A single glutamate stood out on the helical face of the target, a DUF982 domain-containing protein from Rhizobiaceae, because an arginine, a lysine and a tyrosine of the starting nanobody all converged on it. Every structure and binding effect described here comes from prediction rather than measurement.

The target sequence: MSTLVIESDFTVAWKVPVQVRVGRGFVESVRGPEEGLQYLSYRWPVTSGTCYDEARLKCLRALQKRFPCEAARDAFILAAQEARMLAS

The starting nanobody, numbered sequentially rather than by an antibody scheme: QVQLVESGGGSVQAGGSLRLSCAASGSISSFNRVGWYRQAPGKQRELVAAISSDGIPNYADFVKGRFTISRDNAKNTVYLQMNSLKPEDTAVYYCKALEILEDERGDVDFYWGQGTQVTVSS

The two are predicted to dock like this:
């Protein structure tokens, strides 16, 4: 019998949310790679570019446990900088 | 078009339990990830729990030990069992699904349900 150790409480959230601004709206917190993908898919001004493509891929892979969650945060920040959406 | 329908919301007293259901019009097994978000008045919508197609759950920190997400592919439904409910759990709970598209870019789509109200009184 093989025992599969599955973490039943697996959290995919960033330790520090990323602050972004969509257009002229309020600053919003992006709390992890799933929310990151939501923003990249529906709230981004231009859905293309090297940083954009990397952020989408890395956030998705982080949700699939195939990429480090905090490294996906780094990629998301670069995409937000590319799109001039990073608030700070 | 994919539709997600939530049910199981309602009013309970603190310490009570509710089970939310999310039924999909398409096959739930085709989604990479299905889960629950909640939104209380004046707050940003926040992740509660999600479950991947391979059955691995994720939980927000505030959930630990109280809620359990599960999926039943035969019934095409994802469940959120909510125990030990607190007044701060009062919110509209939304089902959300993520689908990876079969295209060259690997585009993703998200789908939202209409939401179901959960009210926890003291």
């Amino acid at each position: 019998m093989s025992t599969l150790v599955i973490e039943s409480d697996f959290t995919v959230a960033w330790k520090v949310p990323v602050q972004v601004r969509v257009g002229r709206g309020f600053v919003e917190s992006v709390r992890g790679p799933e929310e990151g993908l939501q923003y990249l898919s529906y709230r981004w001004p231009v859905t293309s570019g090297t940083c954009y493509d990397e952020a989408r891929l890395k956030c998705l892979r982080a949700l699939q446990k195939r990429f480090p969650c905090e490294a996906a945060r780094d990629a998301f920040i670069l995409a937000a900088q590319e799109a001039r959406m990073l608030a700070s | 078009q994919v539709q997600l329908v939530e049910s199981g919301g309602g009013s309970v007293q603190a310490g009570g339990s509710l089970r939310l259901s999310c039924a999909a019009s398409g096959s739930i097994s085709s989604f990479n990830r299905v889960g629950w978000y909640r939104q209380a008045p004046g707050k940003q919508r926040e992740l509660v729990a999600a479950i991947s197609s391979d059955g691995i759950p994720n939980y927000a920190d505030f959930v630990k030990g109280r809620f359990t997400i599960s999926r039943d592919n035969a019934k095409n439904t994802v469940y959120l069992q909510m125990n030990s409910l607190k007044p701060e759990d009062t919110a509209v709970y939304y089902c959300k699904a993520l689908e990876i598209l079969e295209d060259e870019r690997g585009d993703v789509d998200f789908y939202w349900g209409q939401g179901t109200q959960v009210t926890v009184s003291s």

That glutamate, target Glu34, formed salt bridges with binder Arg33 and Lys96 and lay against binder Tyr37. The nanobody's CDR3 ran across the helices carrying target Leu37, Tyr42, Arg56 and Leu60, while CDR2 reached target Val12 and Lys65 in the loops. Each mutant was built on the incumbent, the best design so far, and compared with it.

The first mutation, I56S, replaced a CDR2 isoleucine that rested against target Lys65. When it was introduced, the predicted complex was about as tight as before, and the starting design stayed. The serine hydrogen-bonded to the same lysine, apparently an even trade for the nonpolar contact.

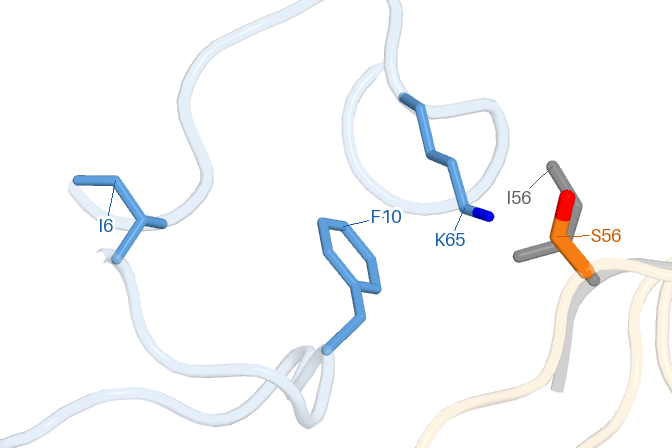
I56S near target Ile6, Phe10 and Lys65, with the old side chain gray, the new one orange and target residues blue. In every panel, a dashed line is a polar contact in that particular model; the discussion ignores those that don't recur across predictions.

Next came F110S in CDR3, where the phenylalanine lay across target Leu37, Gln38, Ser41 and Tyr42, its backbone hydrogen-bonded to Tyr42. Predicted binding was diminished. No reliable pose emerged, and serine was probably too small and polar to cover that stretch of helix.

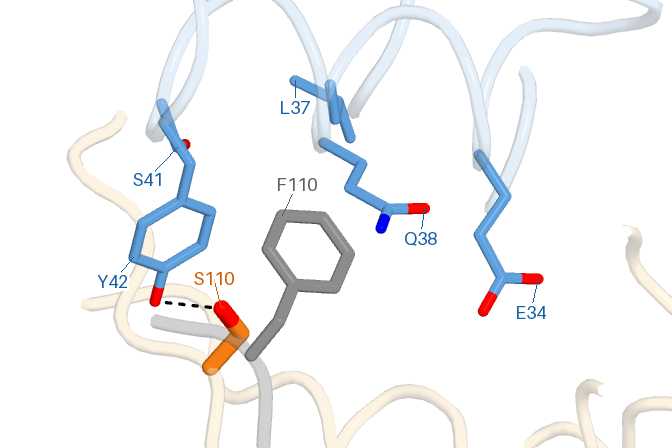
F110S with target Glu34, Leu37, Gln38, Ser41 and Tyr42.

In Y59L+R105S+D109N, binder Tyr59 had no consistent partner and Asp109 only grazed target Tyr42. Binder Arg105 hydrogen-bonded to the backbone of target Thr47 and, through its own backbone, to the like-charged target Arg56. The mutant showed parity in predicted affinity and was not kept. Ser105 made no lasting contact, positions 59 and 109 engaged the target as little as before, and binder Ile100 picked up target Gln64. Relief of charge repulsion may have offset the lost hydrogen bonds.

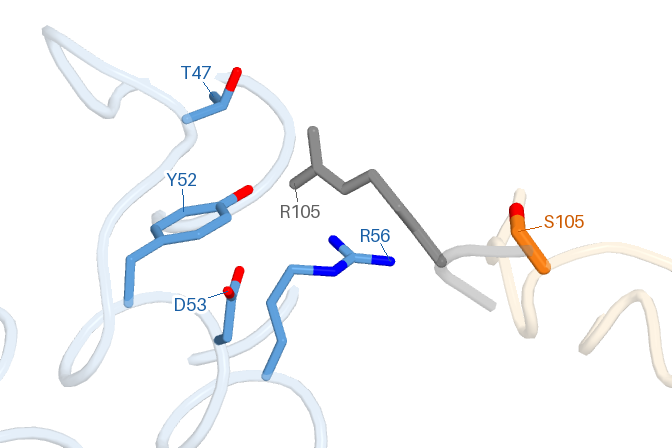
R105S with target Thr47, Tyr52, Asp53 and Arg56.

P57M+N58P+F110W changed a proline that brushed target Glu7, an asparagine that sat against target Val12, and the phenylalanine on the helix. The modelled complex was weaker. It could not be placed with confidence, and either the bulkier ring or the relocated CDR2 proline might have been responsible.

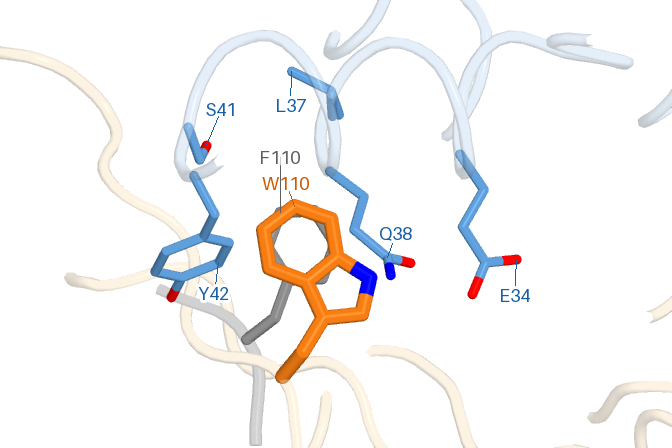
F110W with target Glu34, Leu37, Gln38, Ser41 and Tyr42.

Y59L+F110P paired the unengaged tyrosine with that same phenylalanine. Predicted binding was reduced, and again no dependable pose appeared. Since Y59L had already figured in a neutral mutant, suspicion fell on the proline, which lacks both an aromatic ring and a backbone NH.

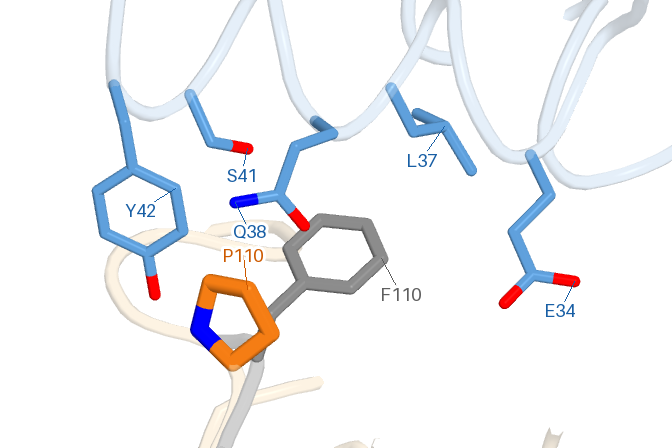
F110P laid onto the incumbent's pose, with target Glu34, Leu37, Gln38, Ser41 and Tyr42.

N58D+L98M altered the asparagine on target Val12 and a CDR3 leucine that barely reached target Leu37, Leu60 and Leu63. The binder showed a large gain in predicted affinity, and this mutant became the incumbent. Asp58 kept the Val12 contact and added a salt bridge to target Lys65, while Met98 settled against Leu63. Binder Val108 also gained target Leu37, and Phe110 gained target Glu34. Charge pairing and a flexible hydrophobic side chain plausibly both helped, though their shares could not be separated.

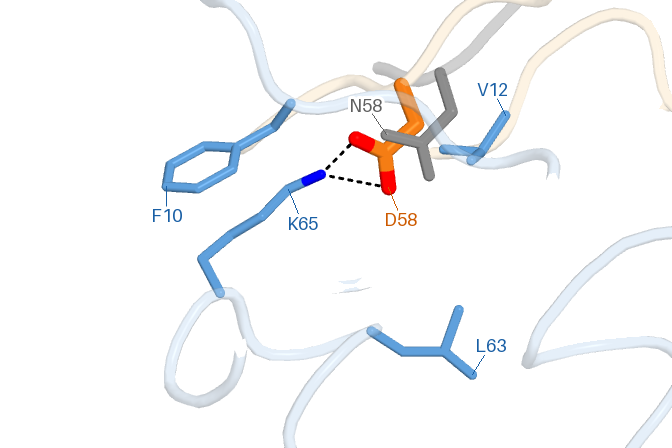
N58D with target Phe10, Val12, Leu63 and Lys65.

A50S+D58K+G106D changed an alanine with no regular contact, the aspartate paired with target Lys65, and a glycine whose backbone hydrogen-bonded to target Arg56. The predicted complex was much weaker. With no trustworthy pose to inspect, lysine facing lysine seemed a likely cause, although the other mutations may have contributed.

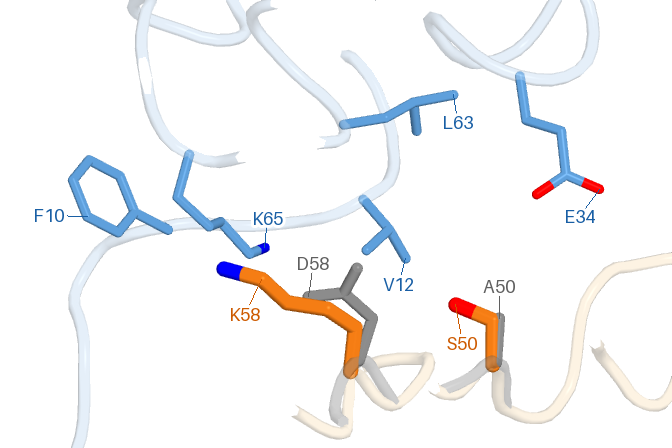
D58K and A50S laid onto the incumbent's pose, with target Phe10, Val12, Glu34, Leu63 and Lys65.

D58R+D107N replaced the aspartates that formed salt bridges with target Lys65 and Arg56, respectively. Predicted binding was greatly diminished, and the pose became uncertain. Both basic target residues had been deprived of their acidic partners, and an arginine at 58 would presumably repel Lys65 as well.

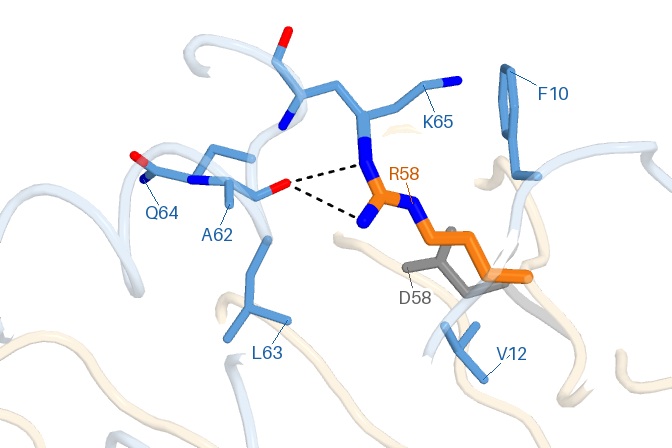
D58R with target Phe10, Val12, Ala62, Leu63, Gln64 and Lys65.

D109K reversed the charge of a CDR3 aspartate that, in the incumbent, hydrogen-bonded to target Tyr42. The binder gained in predicted affinity, and the mutation was carried forward. The lysine only skimmed Tyr42, so the contacts offered no explanation.

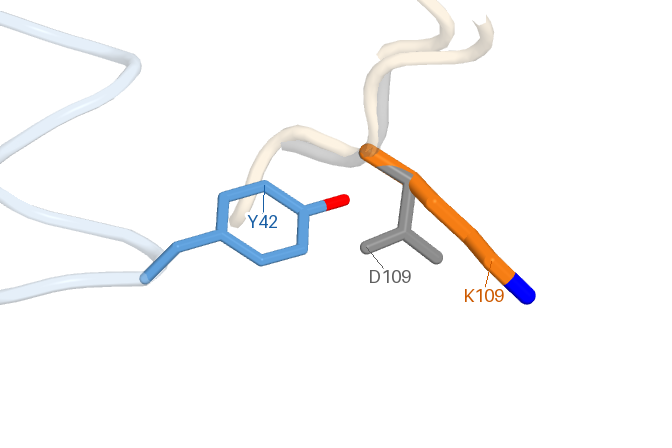
D109K with target Tyr42.

In E104S+G106A+K109E, binder Glu104 had no steady partner, Gly106 now only brushed target Arg56 and Leu60, and Lys109 lay lightly on target Tyr42. The modelled complex was tighter, making this the new incumbent. Ala106 nestled against Arg56 and Leu60, with a backbone hydrogen bond to Arg56. Glu109 hydrogen-bonded to Tyr42, and Ser104 grazed target Leu57 and Arg61.

Around them, binder Asp103 gained a salt bridge to target Arg61 and a hydrogen bond to target Gln64, Met98 reached target Leu60, and Arg105 moved away from target Thr47 and the charge of Arg56. The loop seemed to have seated more snugly, perhaps helped by alanine's methyl group, but no mutation could be credited alone.

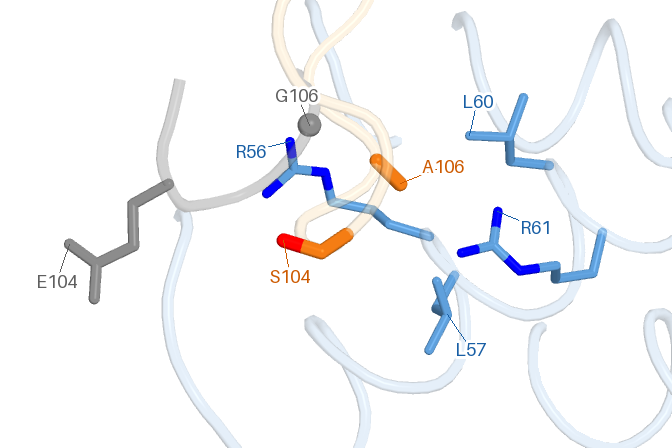
G106A and E104S with target Arg56, Leu57, Leu60 and Arg61.

F110W was then examined alone, replacing a ring that covered target Glu34, Leu37, Gln38 and Tyr42. Predicted binding fell sharply. Tryptophan retained the other partners but lost Gln38 and the backbone hydrogen bond to Tyr42. Binder Lys96 no longer packed against Glu34, Met98 left target Leu63, and Glu109 lost its bond to Tyr42. The larger ring appeared to push its neighbors out of position.

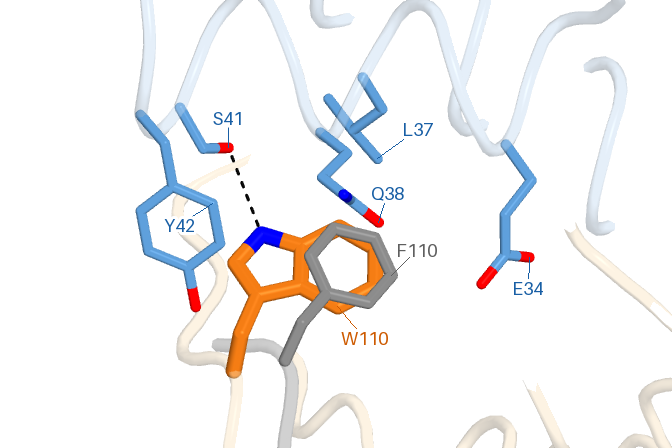
F110W with target Glu34, Leu37, Gln38, Ser41 and Tyr42.

R33L replaced the CDR1 arginine that lay against target Glu34 and Leu63 and formed a salt bridge with the glutamate. The binder suffered a large loss in predicted affinity. No convincing pose was found, which suggested that a hydrophobic side chain could not stand in for the positive charge beside Glu34.

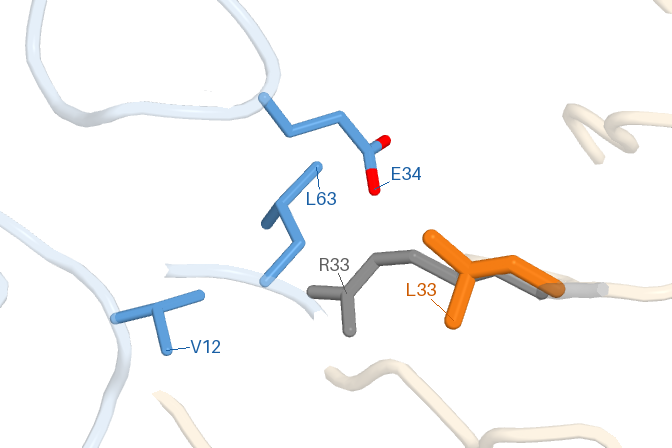
R33L laid onto the incumbent's pose, with target Val12, Glu34 and Leu63.

S104G+D107R changed the serine near target Leu57 and Arg61 and the aspartate paired with target Arg56. The predicted complex was weaker. Gly104 made no stable contact and Arg107 scarcely met Arg56. Binder Asp103 lost target Arg61 and Gln64, and Ala106 stopped packing on Arg56. Charge reversal probably unseated the loop, possibly aided by glycine's flexibility.

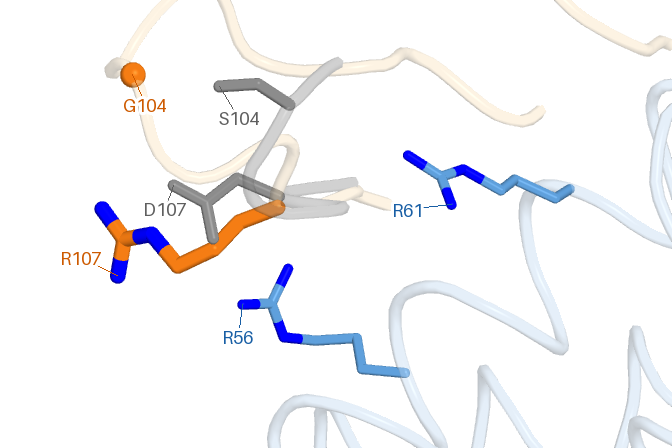
D107R and S104G with target Arg56 and Arg61.

Y59W+D103V+F110R involved a tyrosine now grazing target Asp9, Phe10 and Thr11, the aspartate holding target Arg61 and Gln64, and the phenylalanine on the helix. Predicted binding was severely diminished, with no reliable pose. Losing a salt bridge and putting a charge against target Leu37 could each have been costly.

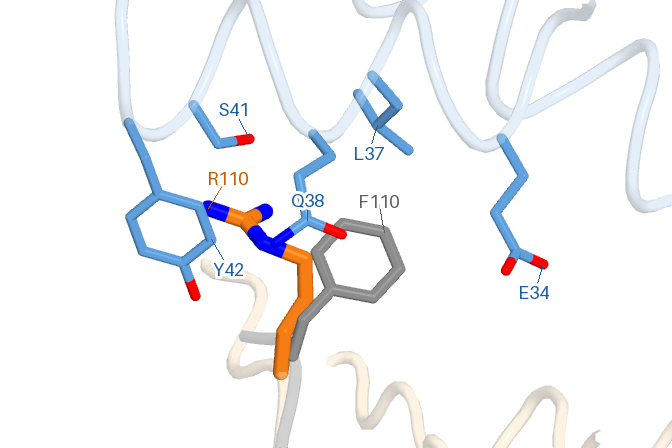
F110R laid onto the incumbent's pose, with target Glu34, Leu37, Gln38, Ser41 and Tyr42.

F110Q put an amide in place of the ring spanning target Glu34, Leu37, Gln38 and Tyr42. Predicted affinity dropped far below the incumbent's. Glutamine hydrogen-bonded to target Ser41 and kept both packing and the backbone bond with Tyr42, but left the other residues. Binder Asp107 lost its salt bridge, Glu109 its hydrogen bond and Lys96 its packing on Glu34. New contacts elsewhere, including an Asp103 salt bridge to target Arg66, seemingly could not replace the ring's broad nonpolar coverage.

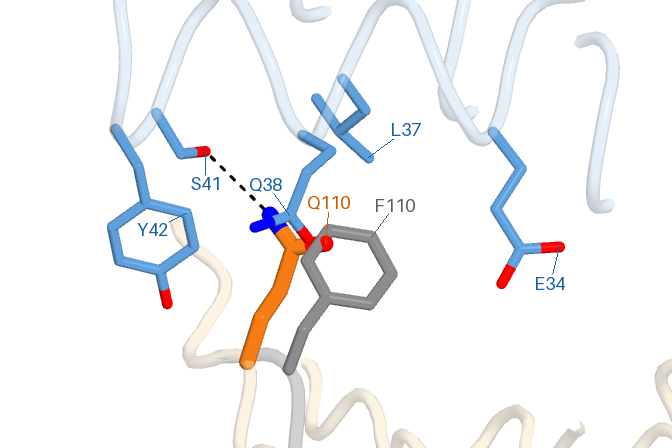
F110Q with target Glu34, Leu37, Gln38, Ser41 and Tyr42.

I100Y+A106E enlarged two residues that rested on target Leu60, the alanine also contacting target Arg56. The modelled complex was far weaker. Tyr100 stayed on Leu60 and hydrogen-bonded to target Gln64. Glu106 kept the backbone bond to Arg56 but formed no salt bridge, shifting its packing to target Leu57. Binder Asp103 lost target Arg61 and Gln64, and Met98 lost target Leu63, so the added bulk may have crowded the loop.

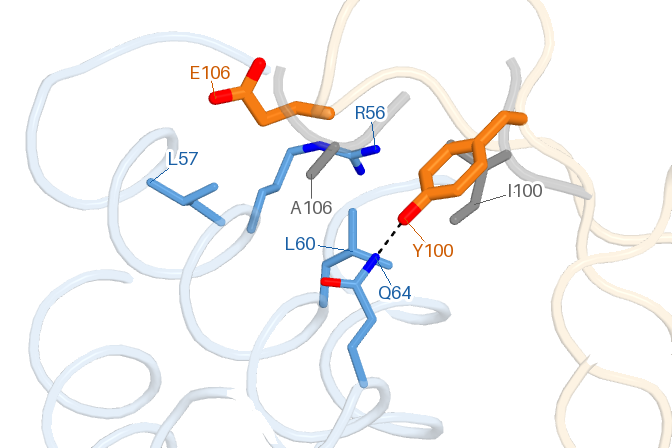
A106E and I100Y with target Arg56, Leu57, Leu60 and Gln64.

V108L lengthened a valine lying between target Leu37 and Leu60. Predicted binding was diminished. The leucine held only Leu37, while binder Asp107 lost its salt bridge to target Arg56 and Lys96 its packing on target Glu34. New hydrogen bonds, from binder Gln44 to target Tyr39 and from the Asp103 backbone to target Arg61, did not appear to compensate. The shorter valine probably fitted the gap better.

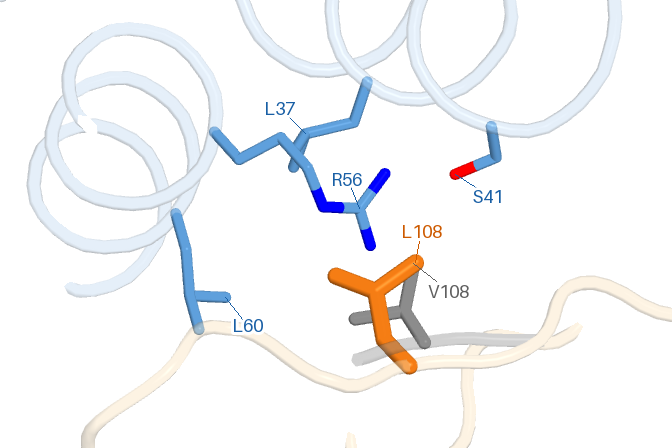
V108L with target Leu37, Ser41, Arg56 and Leu60.

The best design was therefore the incumbent carrying N58D+L98M+E104S+G106A+D109E relative to the start. It had a confidently modelled interface and was predicted to bind far better than the starting nanobody.

Its sequence: QVQLVESGGGSVQAGGSLRLSCAASGSISSFNRVGWYRQAPGKQRELVAAISSDGIPDYADFVKGRFTISRDNAKNTVYLQMNSLKPEDTAVYYCKAMEILEDSRADVEFYWGQGTQVTVSS

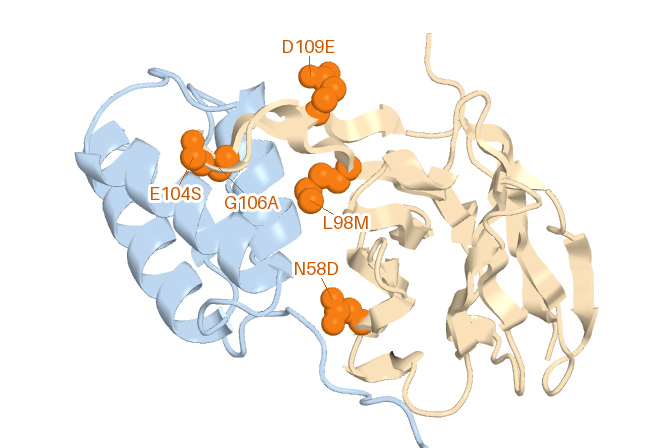
The whole final complex, with the target pale blue, the binder pale orange and side chains that differ from the start as orange spheres.

For this target, the predictions favored a closely fitted hydrophobic center bordered by complementary charges. Binder position 110 called for phenylalanine across target Leu37, Gln38 and Tyr42, and every mutant replacing it fared worse. Met98, Ile100, Ala106 and Val108 covered the patch formed by target Leu37, Leu60 and Leu63, with valine preferred to leucine at 108.

Target Glu34 was best served by arginine at binder position 33, accompanied by Lys96 and Tyr37, neither of which was varied. Target Lys65, Arg61 and Arg56 were matched by aspartates at binder positions 58, 103 and 107, although the evidence for each came from combined mutations. Positions 56 and 105 looked tolerant, and 109 showed no simple charge preference. The predictions argued against removing those salt bridges, placing positive charge opposite the target's basic residues, or adding bulk where CDR3 already lay against the helices.